Fitting a small helical binder to ribonuclease III

An oily protein surface offers a binder plenty to bury but few directional bonds to fix its position. The site considered here, on ribonuclease III from Methanoculleus sediminis, poses that problem: its helices present mostly aliphatic and aromatic side chains, bordered by a loop and some charged residues. Every structure and every change in binding described here comes from computation, not experiment.

The target sequence: MSKSTLLTDSIIADVFEAFIGAIYHNVSPEKAREVILRIFTPEIEKVSGDKNAKGLLQEYVQSHQQEKPEYTYAKYGPDHEPTWTANVFIGGKNYGEGSGPKKRQAAMNAAREALQKLNVV

The starting binder, 65 residues forming two helices joined by a loop: SEAESRRLIARNADFSGRVADSVRRDGTLSDELIDDGVDLFIEAMAFLERERREARRRARAAGIQ

The predicted pose of the binder on its target:
């Protein structure tokens, strides 16, 4: 027998398509969409207690009369299933980077990093 | 690692069989089976990303002059 096959992107893609197809046809298209979103949500949901991180950063900056936090975004992947990366700048300096399935999640994660660097949290 | 890769392949094969059996037997997939699938694919994707990162690191090291 040959050596065992190692896990590859192609193997996972094939199994994933079959899994999603089974849900689509035997449960509902709505459930299939929900599952796709769950799988491509970044690991940050597992750790997240920072739902308000963007708001906290805004409040911190306002109370210190600093320039407002500014976010930049980059999108990857198909339009119906994007992955977003966000960077937050305060006074032109990059204080954090985050990612997520939506701009809001990416921005929240970038804000969390900024708060850590500013020693707020 | 090669051992982690083999374990994930085995789990994916087993999971694929569970999905096929569920459709054949019940005509649907339970929420529990779907949740198991989500966890498995997230772990597998995380593994592949770690392997790609390691491969890039090794390639960079091999190219240093």

Each variant is compared with the parent, the best design up to that point. Replacements are always in the binder.

Replacing L with M at position 48 gives a variant that seems, in the model, to bind about as strongly as the parent. On the second helix, the leucine touches target L7, T8, D9 and I12, and methionine keeps all but D9. A flexible nonpolar chain apparently does much the same job, and the leucine stays.

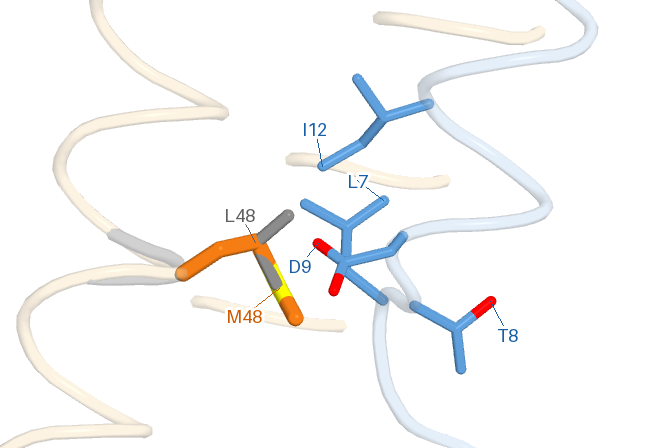
L to M at position 48 beside target L7, T8, D9 and I12, with the old side chain gray, the new one orange and the target blue. Each close-up shows one of several predicted models, with close polar atoms joined by dashes; the text counts only contacts that most of the models share.

Checked computationally, I to L at position 42 looks like a wash. Both isomers rest against target I39 from the second helix, so this contact seems indifferent to where the side chain branches.

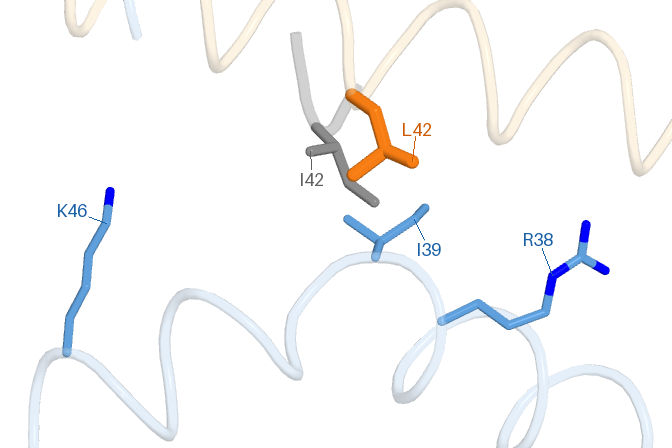
I to L at position 42, with target R38, I39 and K46.

Incorporating A to E at position 55 is predicted to leave affinity about the same. Neither residue, far along the second helix, makes steady contact with the target, so the new charge has no evident partner.

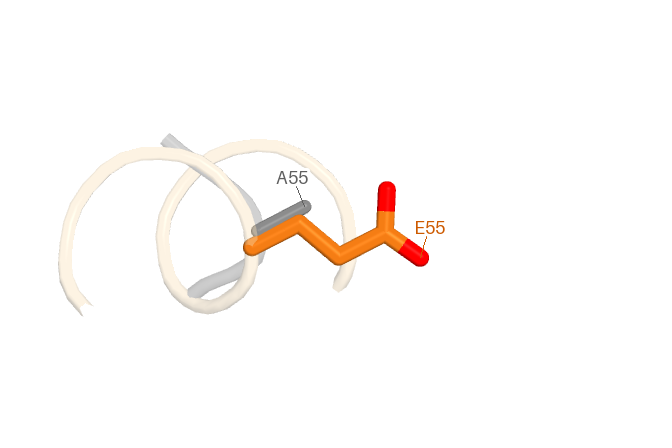
A to E at position 55, with no target residue near enough to draw.

The replacement of I with L at position 9 seems not to matter for modelled binding. From the first helix, isoleucine lies against target T5, L6 and L7, while leucine trades L7 for I11. One nonpolar contact may simply offset the other. The starting design remains the parent.

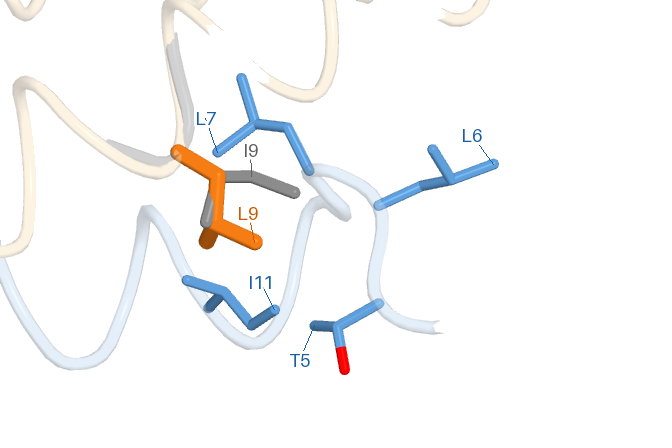
I to L at position 9, with target T5, L6, L7 and I11.

Against the target, the variant with S to L at position 16 is predicted to perform better than the parent. The serine, on the first helix, only grazes target V15, whereas leucine packs against it, probably burying more of that oily side chain. The binder also shifts: its N12 reaches V15, its L29 leaves target F19, and its F41 leaves both. This variant becomes the parent.

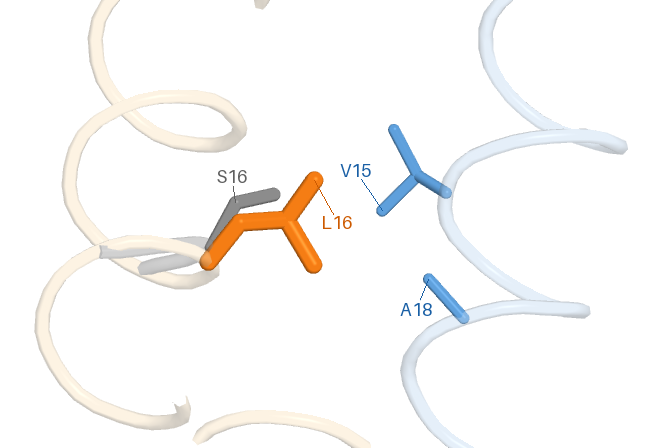
S to L at position 16, with target V15 and A18.

All told, I to Y at position 34 with F to M at position 41 makes no real difference to predicted binding. Both sit on the second helix. Tyrosine adds target V35 to the existing contacts with I23 and K31, while methionine keeps target F16 and I39, gains V15 and loses I12 and F40. The pose moves, and binder E2 and S5 release the target loop as L8 and I9 find new contacts. Gains and losses may cancel, and the parent is retained.

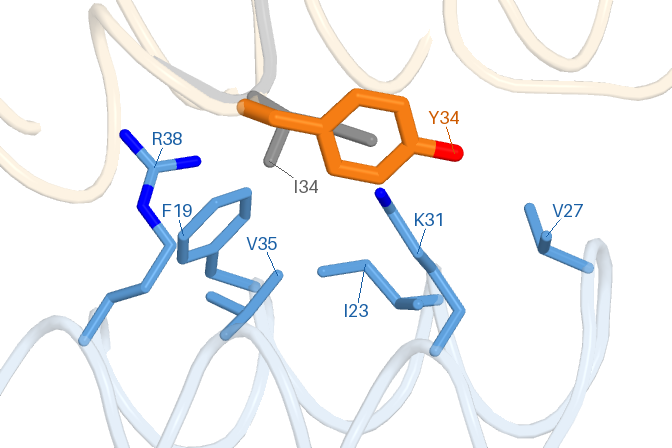
I to Y at position 34, with target F19, I23, V27, K31, V35 and R38.

It seems from the computation that combining R to L at position 6, G to A at position 37 and V to L at position 38 gives far weaker binding. In the parent, binder R6 and G37 just brush target T5 and F19 respectively, and V38 sits against F19 and I39. The variant has no reliable placement, so its contacts cannot be read. Crowding by the enlarged second-helix residues is one guess.

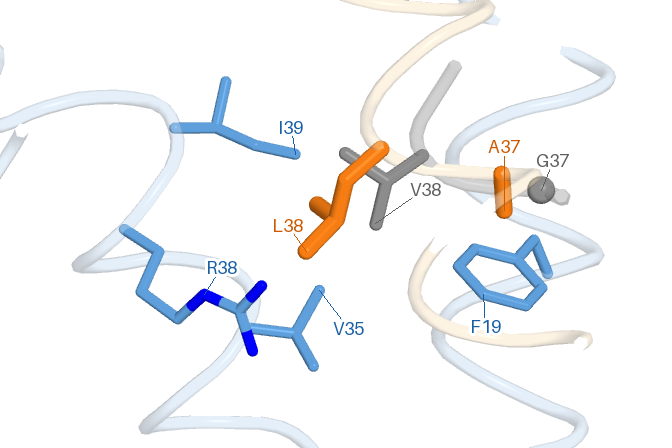
V to L at position 38 and G to A at position 37, with target F19, V35, R38 and I39.

Checked in silico, R to Y at position 6, G to H at position 27 and T to L at position 28 together look like a downgrade. Tyrosine gains packing on target K3 and T5, and histidine, like the glycine, hardly meets target N26. The loop threonine's hydrogen bond to the N26 backbone disappears, since leucine has no hydroxyl. That loss may outweigh the new packing, which includes binder L29 against target I23 and V27.

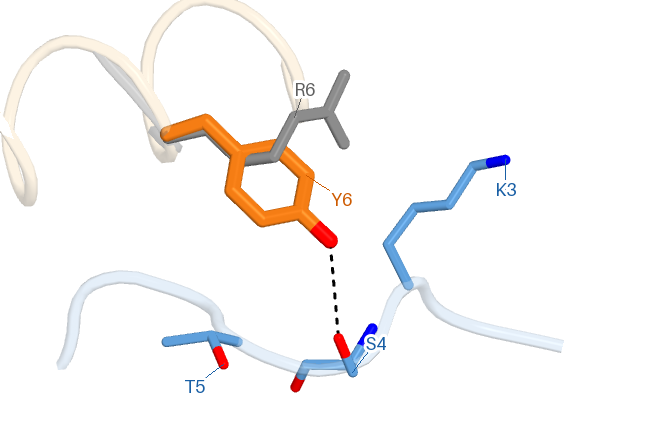
R to Y at position 6, with target K3, S4 and T5.

Incorporating I to F at position 9 is expected to have little effect on affinity. The ring keeps target T5 and L7 and exchanges L6 for I11. As with leucine here, contacts are rearranged without benefit, suggesting a tolerant position.

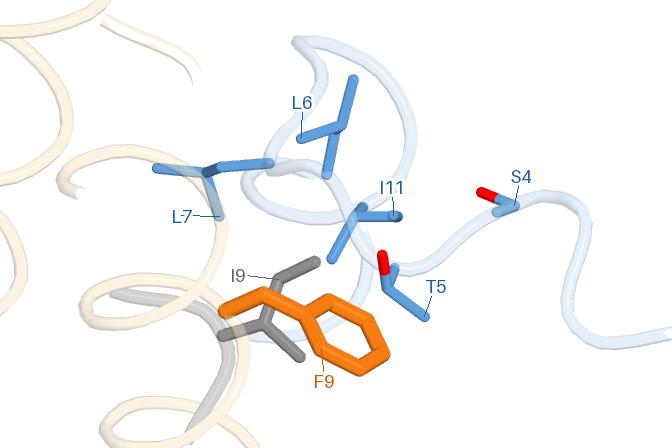
I to F at position 9, with target S4, T5, L6, L7 and I11.

The combination of V to Y at position 38, F to I at position 41 and L to Y at position 48 seems to hurt predicted binding badly. Binder Y38 leaves target F19 and reaches R38 and R104, I41 lacks the phenylalanine's contacts with I12 and F40, and Y48 gives up L7 and T8 for T5. The binder shifts, losing its S5 hydrogen bond to the target L7 backbone. The bulky tyrosines may be prying it out of position, though no single replacement can be blamed.

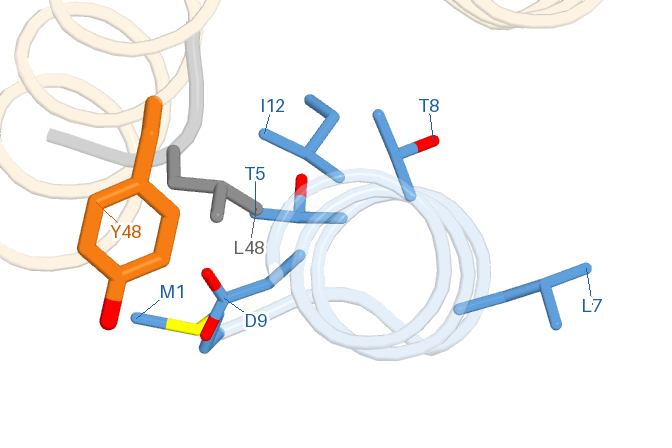
L to Y at position 48, with target M1, T5, L7, T8, D9 and I12.

Against the target, the variant with N to M at position 12, L to F at position 29 and I to V at position 34 performs far worse in the model. Methionine adds target I12 to V15, and the loop phenylalanine adds I23 and V27 to A22. The shorter valine keeps target K31 but loses I23. With packing gained elsewhere too, the contacts do not explain so large a drop.

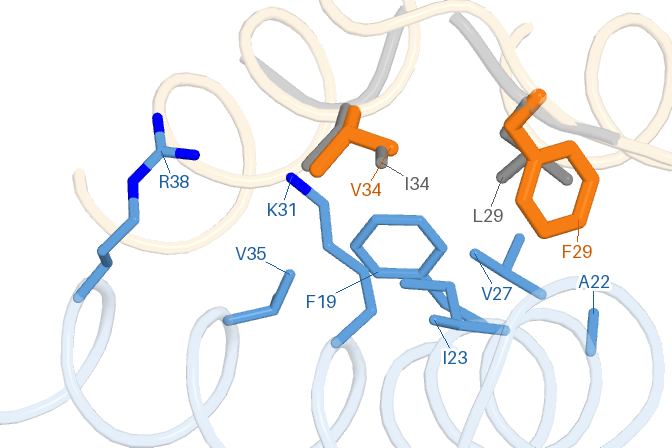
I to V at position 34 and L to F at position 29, with target F19, A22, I23, V27, K31, V35 and R38.

All told, N to L at position 12 with F to L at position 15 is predicted to bind more strongly. These first-helix residues keep their target partners, V15 and F19 respectively. Nearby, binder V19 gains target F19, V38 gains R38, and F41 regains V15. Leucine plausibly suits a valine neighbor better than a polar amide does, and removing the ring may let the helices settle closer. The pair shares the credit and enters the parent.

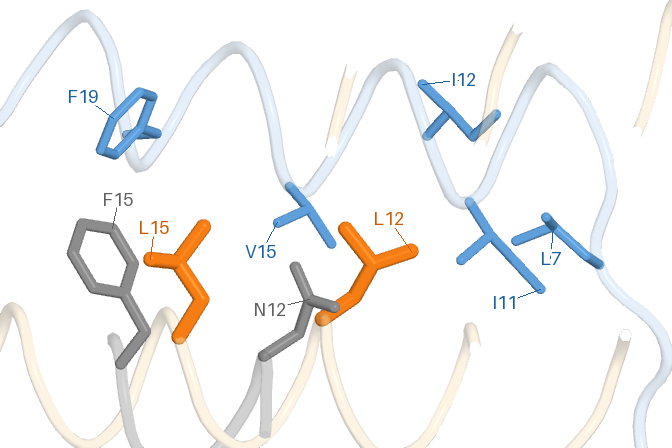
N to L at position 12 and F to L at position 15, with target L7, I11, I12, V15 and F19.

In the model, it seems that I to A at position 9, V to A at position 38 and F to L at position 41 together bind more strongly than the parent. Binder A9 retains only target L7, A38 still meets R38 and I39, and L41 keeps V15, F16, F19 and I39 while losing I12. Binder R6 gains target L6. All three side chains shrink, so relief of crowding is a reasonable inference, although their contributions cannot be separated. This is the new parent.

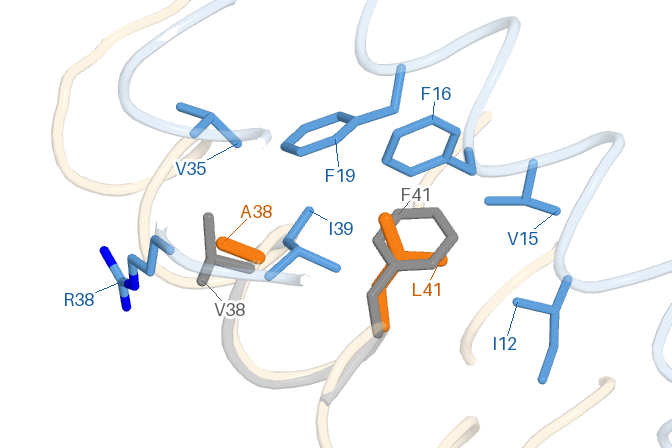
F to L at position 41 and V to A at position 38, with target I12, V15, F16, F19, V35, R38 and I39.

Checked by computation, I to Q at position 42, M to H at position 45 and R to A at position 53 look like a step down. Glutamine keeps target I39 and adds a hydrogen bond to the R38 backbone. But where methionine covers target I12, I39 and F40, histidine only skims I12. Position 53 has no steady contact either way. The new bond probably cannot repay the lost nonpolar burial.

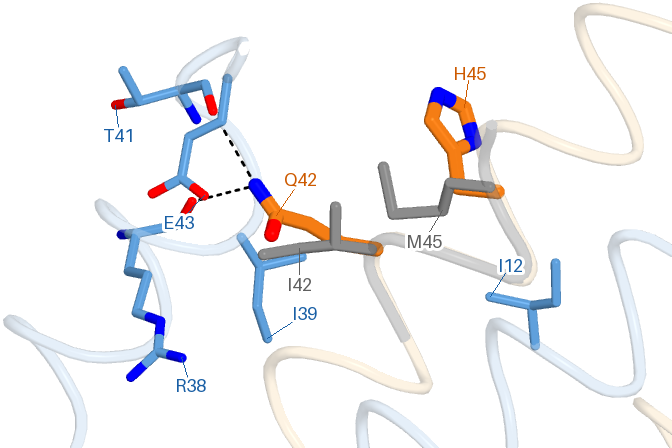
I to Q at position 42 and M to H at position 45, with target I12, R38, I39, T41 and E43.

Incorporating L to R at position 12 and R to Q at position 53 is predicted to reduce affinity sharply. Arginine keeps target V15 and adds I11, but brings a charge among oily residues, a likely cost. Binder R6 loses target L6, and A38 loses I39. Position 53 again makes no steady contact, though an indirect effect remains possible.

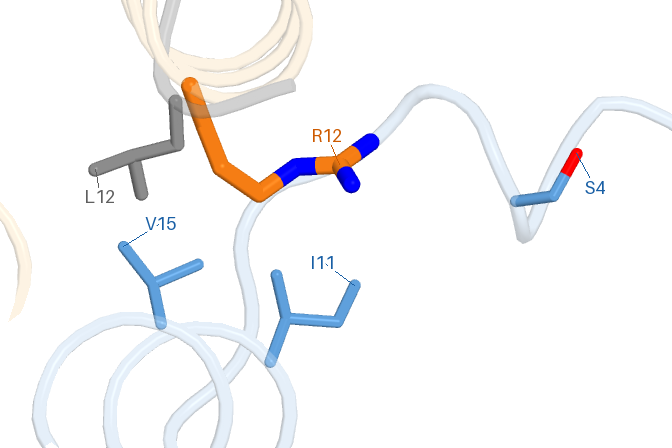
L to R at position 12, with target S4, I11 and V15.

The replacement of S with I at position 5 seems to hurt modelled binding greatly. The serine, early in the first helix, hydrogen bonds to the target L7 backbone. Isoleucine has no hydroxyl to offer and makes only glancing contact with target S4 and T8. Binder E2, R6 and L8 also lose their packing on target L6 and L7, suggesting that the small polar residue anchors this whole end.

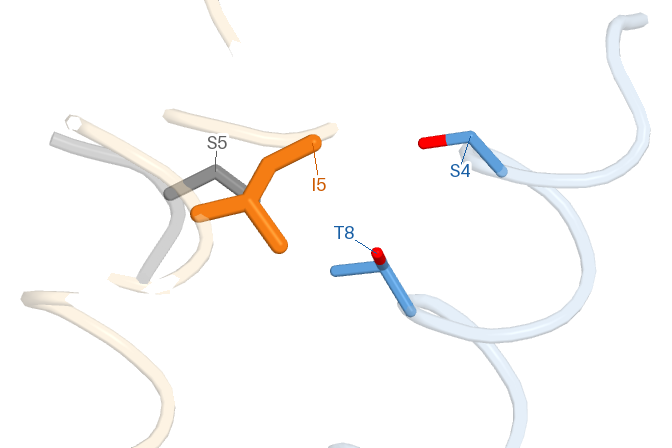
S to I at position 5, with target S4 and T8.

Against the target, L to M at position 33, D to G at position 35 and D to P at position 39 are together predicted to perform far worse. Position 33 stays at the fringe of target F19, but both aspartates' salt bridges to target R38 vanish. The pose shifts, and binder L16 leaves target V15. Glycine and proline also tend to destabilize helices, so lost charge pairing and a disturbed second helix could both contribute.

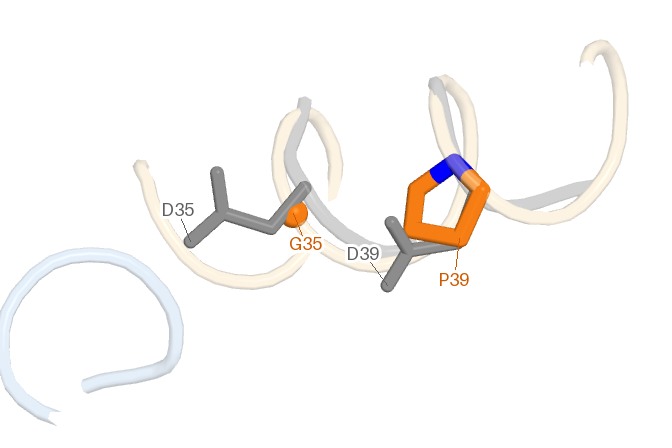
D to G at position 35 and D to P at position 39, with no target residue near enough to draw.

All told, R to Y at position 6, L to F at position 48 and R to A at position 53 give weaker predicted binding. Tyrosine keeps target L6 but loses S4, phenylalanine loses target L7, and position 53 stays out of contact. Binder M45 also slips off target I12. A rigid ring may fit position 48 less well than leucine or methionine, but it is not tested alone.

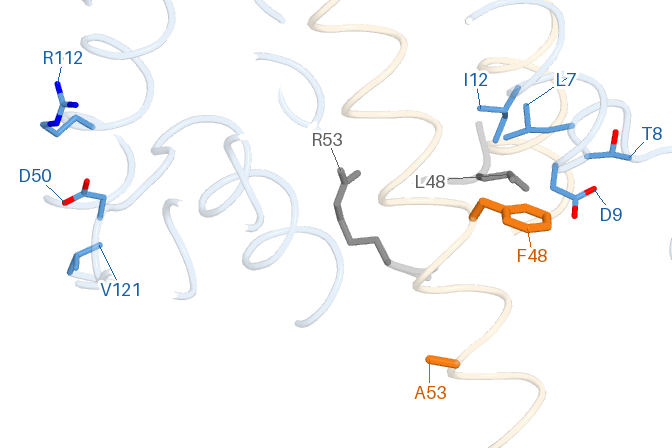
L to F at position 48 and R to A at position 53, with target L7, T8, D9, I12, D50, R112 and V121.

The best design carries leucine at positions 12, 15, 16 and 41 and alanine at positions 9 and 38. It has a confidently modelled interface and is predicted to bind far better than the start.

Its sequence: SEAESRRLAARLADLLGRVADSVRRDGTLSDELIDDGADLLIEAMAFLERERREARRRARAAGIQ

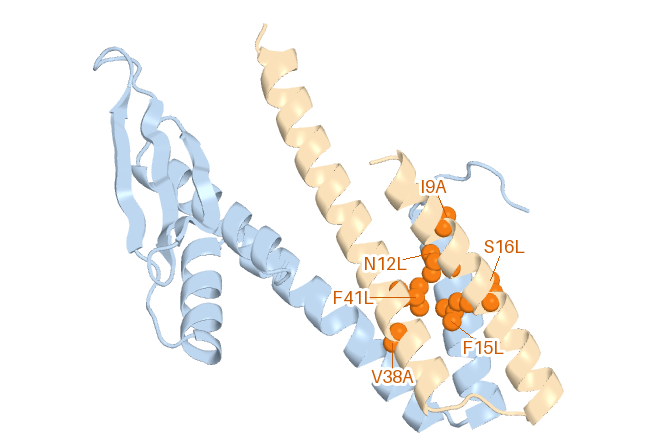
The final complex, with the target pale blue, the binder pale orange and side chains that differ from the start as orange spheres.

For this target, the predictions favor a nonpolar core of moderately sized side chains. Binder L12 and L16 cover target V15, L15 and V19 meet F19, and L41 spans V15, F16, F19 and I39, with a small alanine nearby at position 38. Binder M45 covers target I12, I39 and F40. Position 42 accepts isoleucine or leucine, position 48 accepts leucine or methionine, and position 9 tolerates a range of nonpolar sizes.

Around that core, they favor keeping the binder's polar anchors: S5 to the target L7 backbone, T28 to the N26 backbone, and D35 and D39 to R38. Binder R52 also pairs with target D9, though it is never varied. The clearest thing to avoid is trading the position 5 serine for a bulky nonpolar residue. Combined replacements warn more tentatively against charge at position 12, histidine at 45, larger residues at 38, rings at 48, and glycine or proline in the second helix. In these models, extra contacts alone do not make a better design.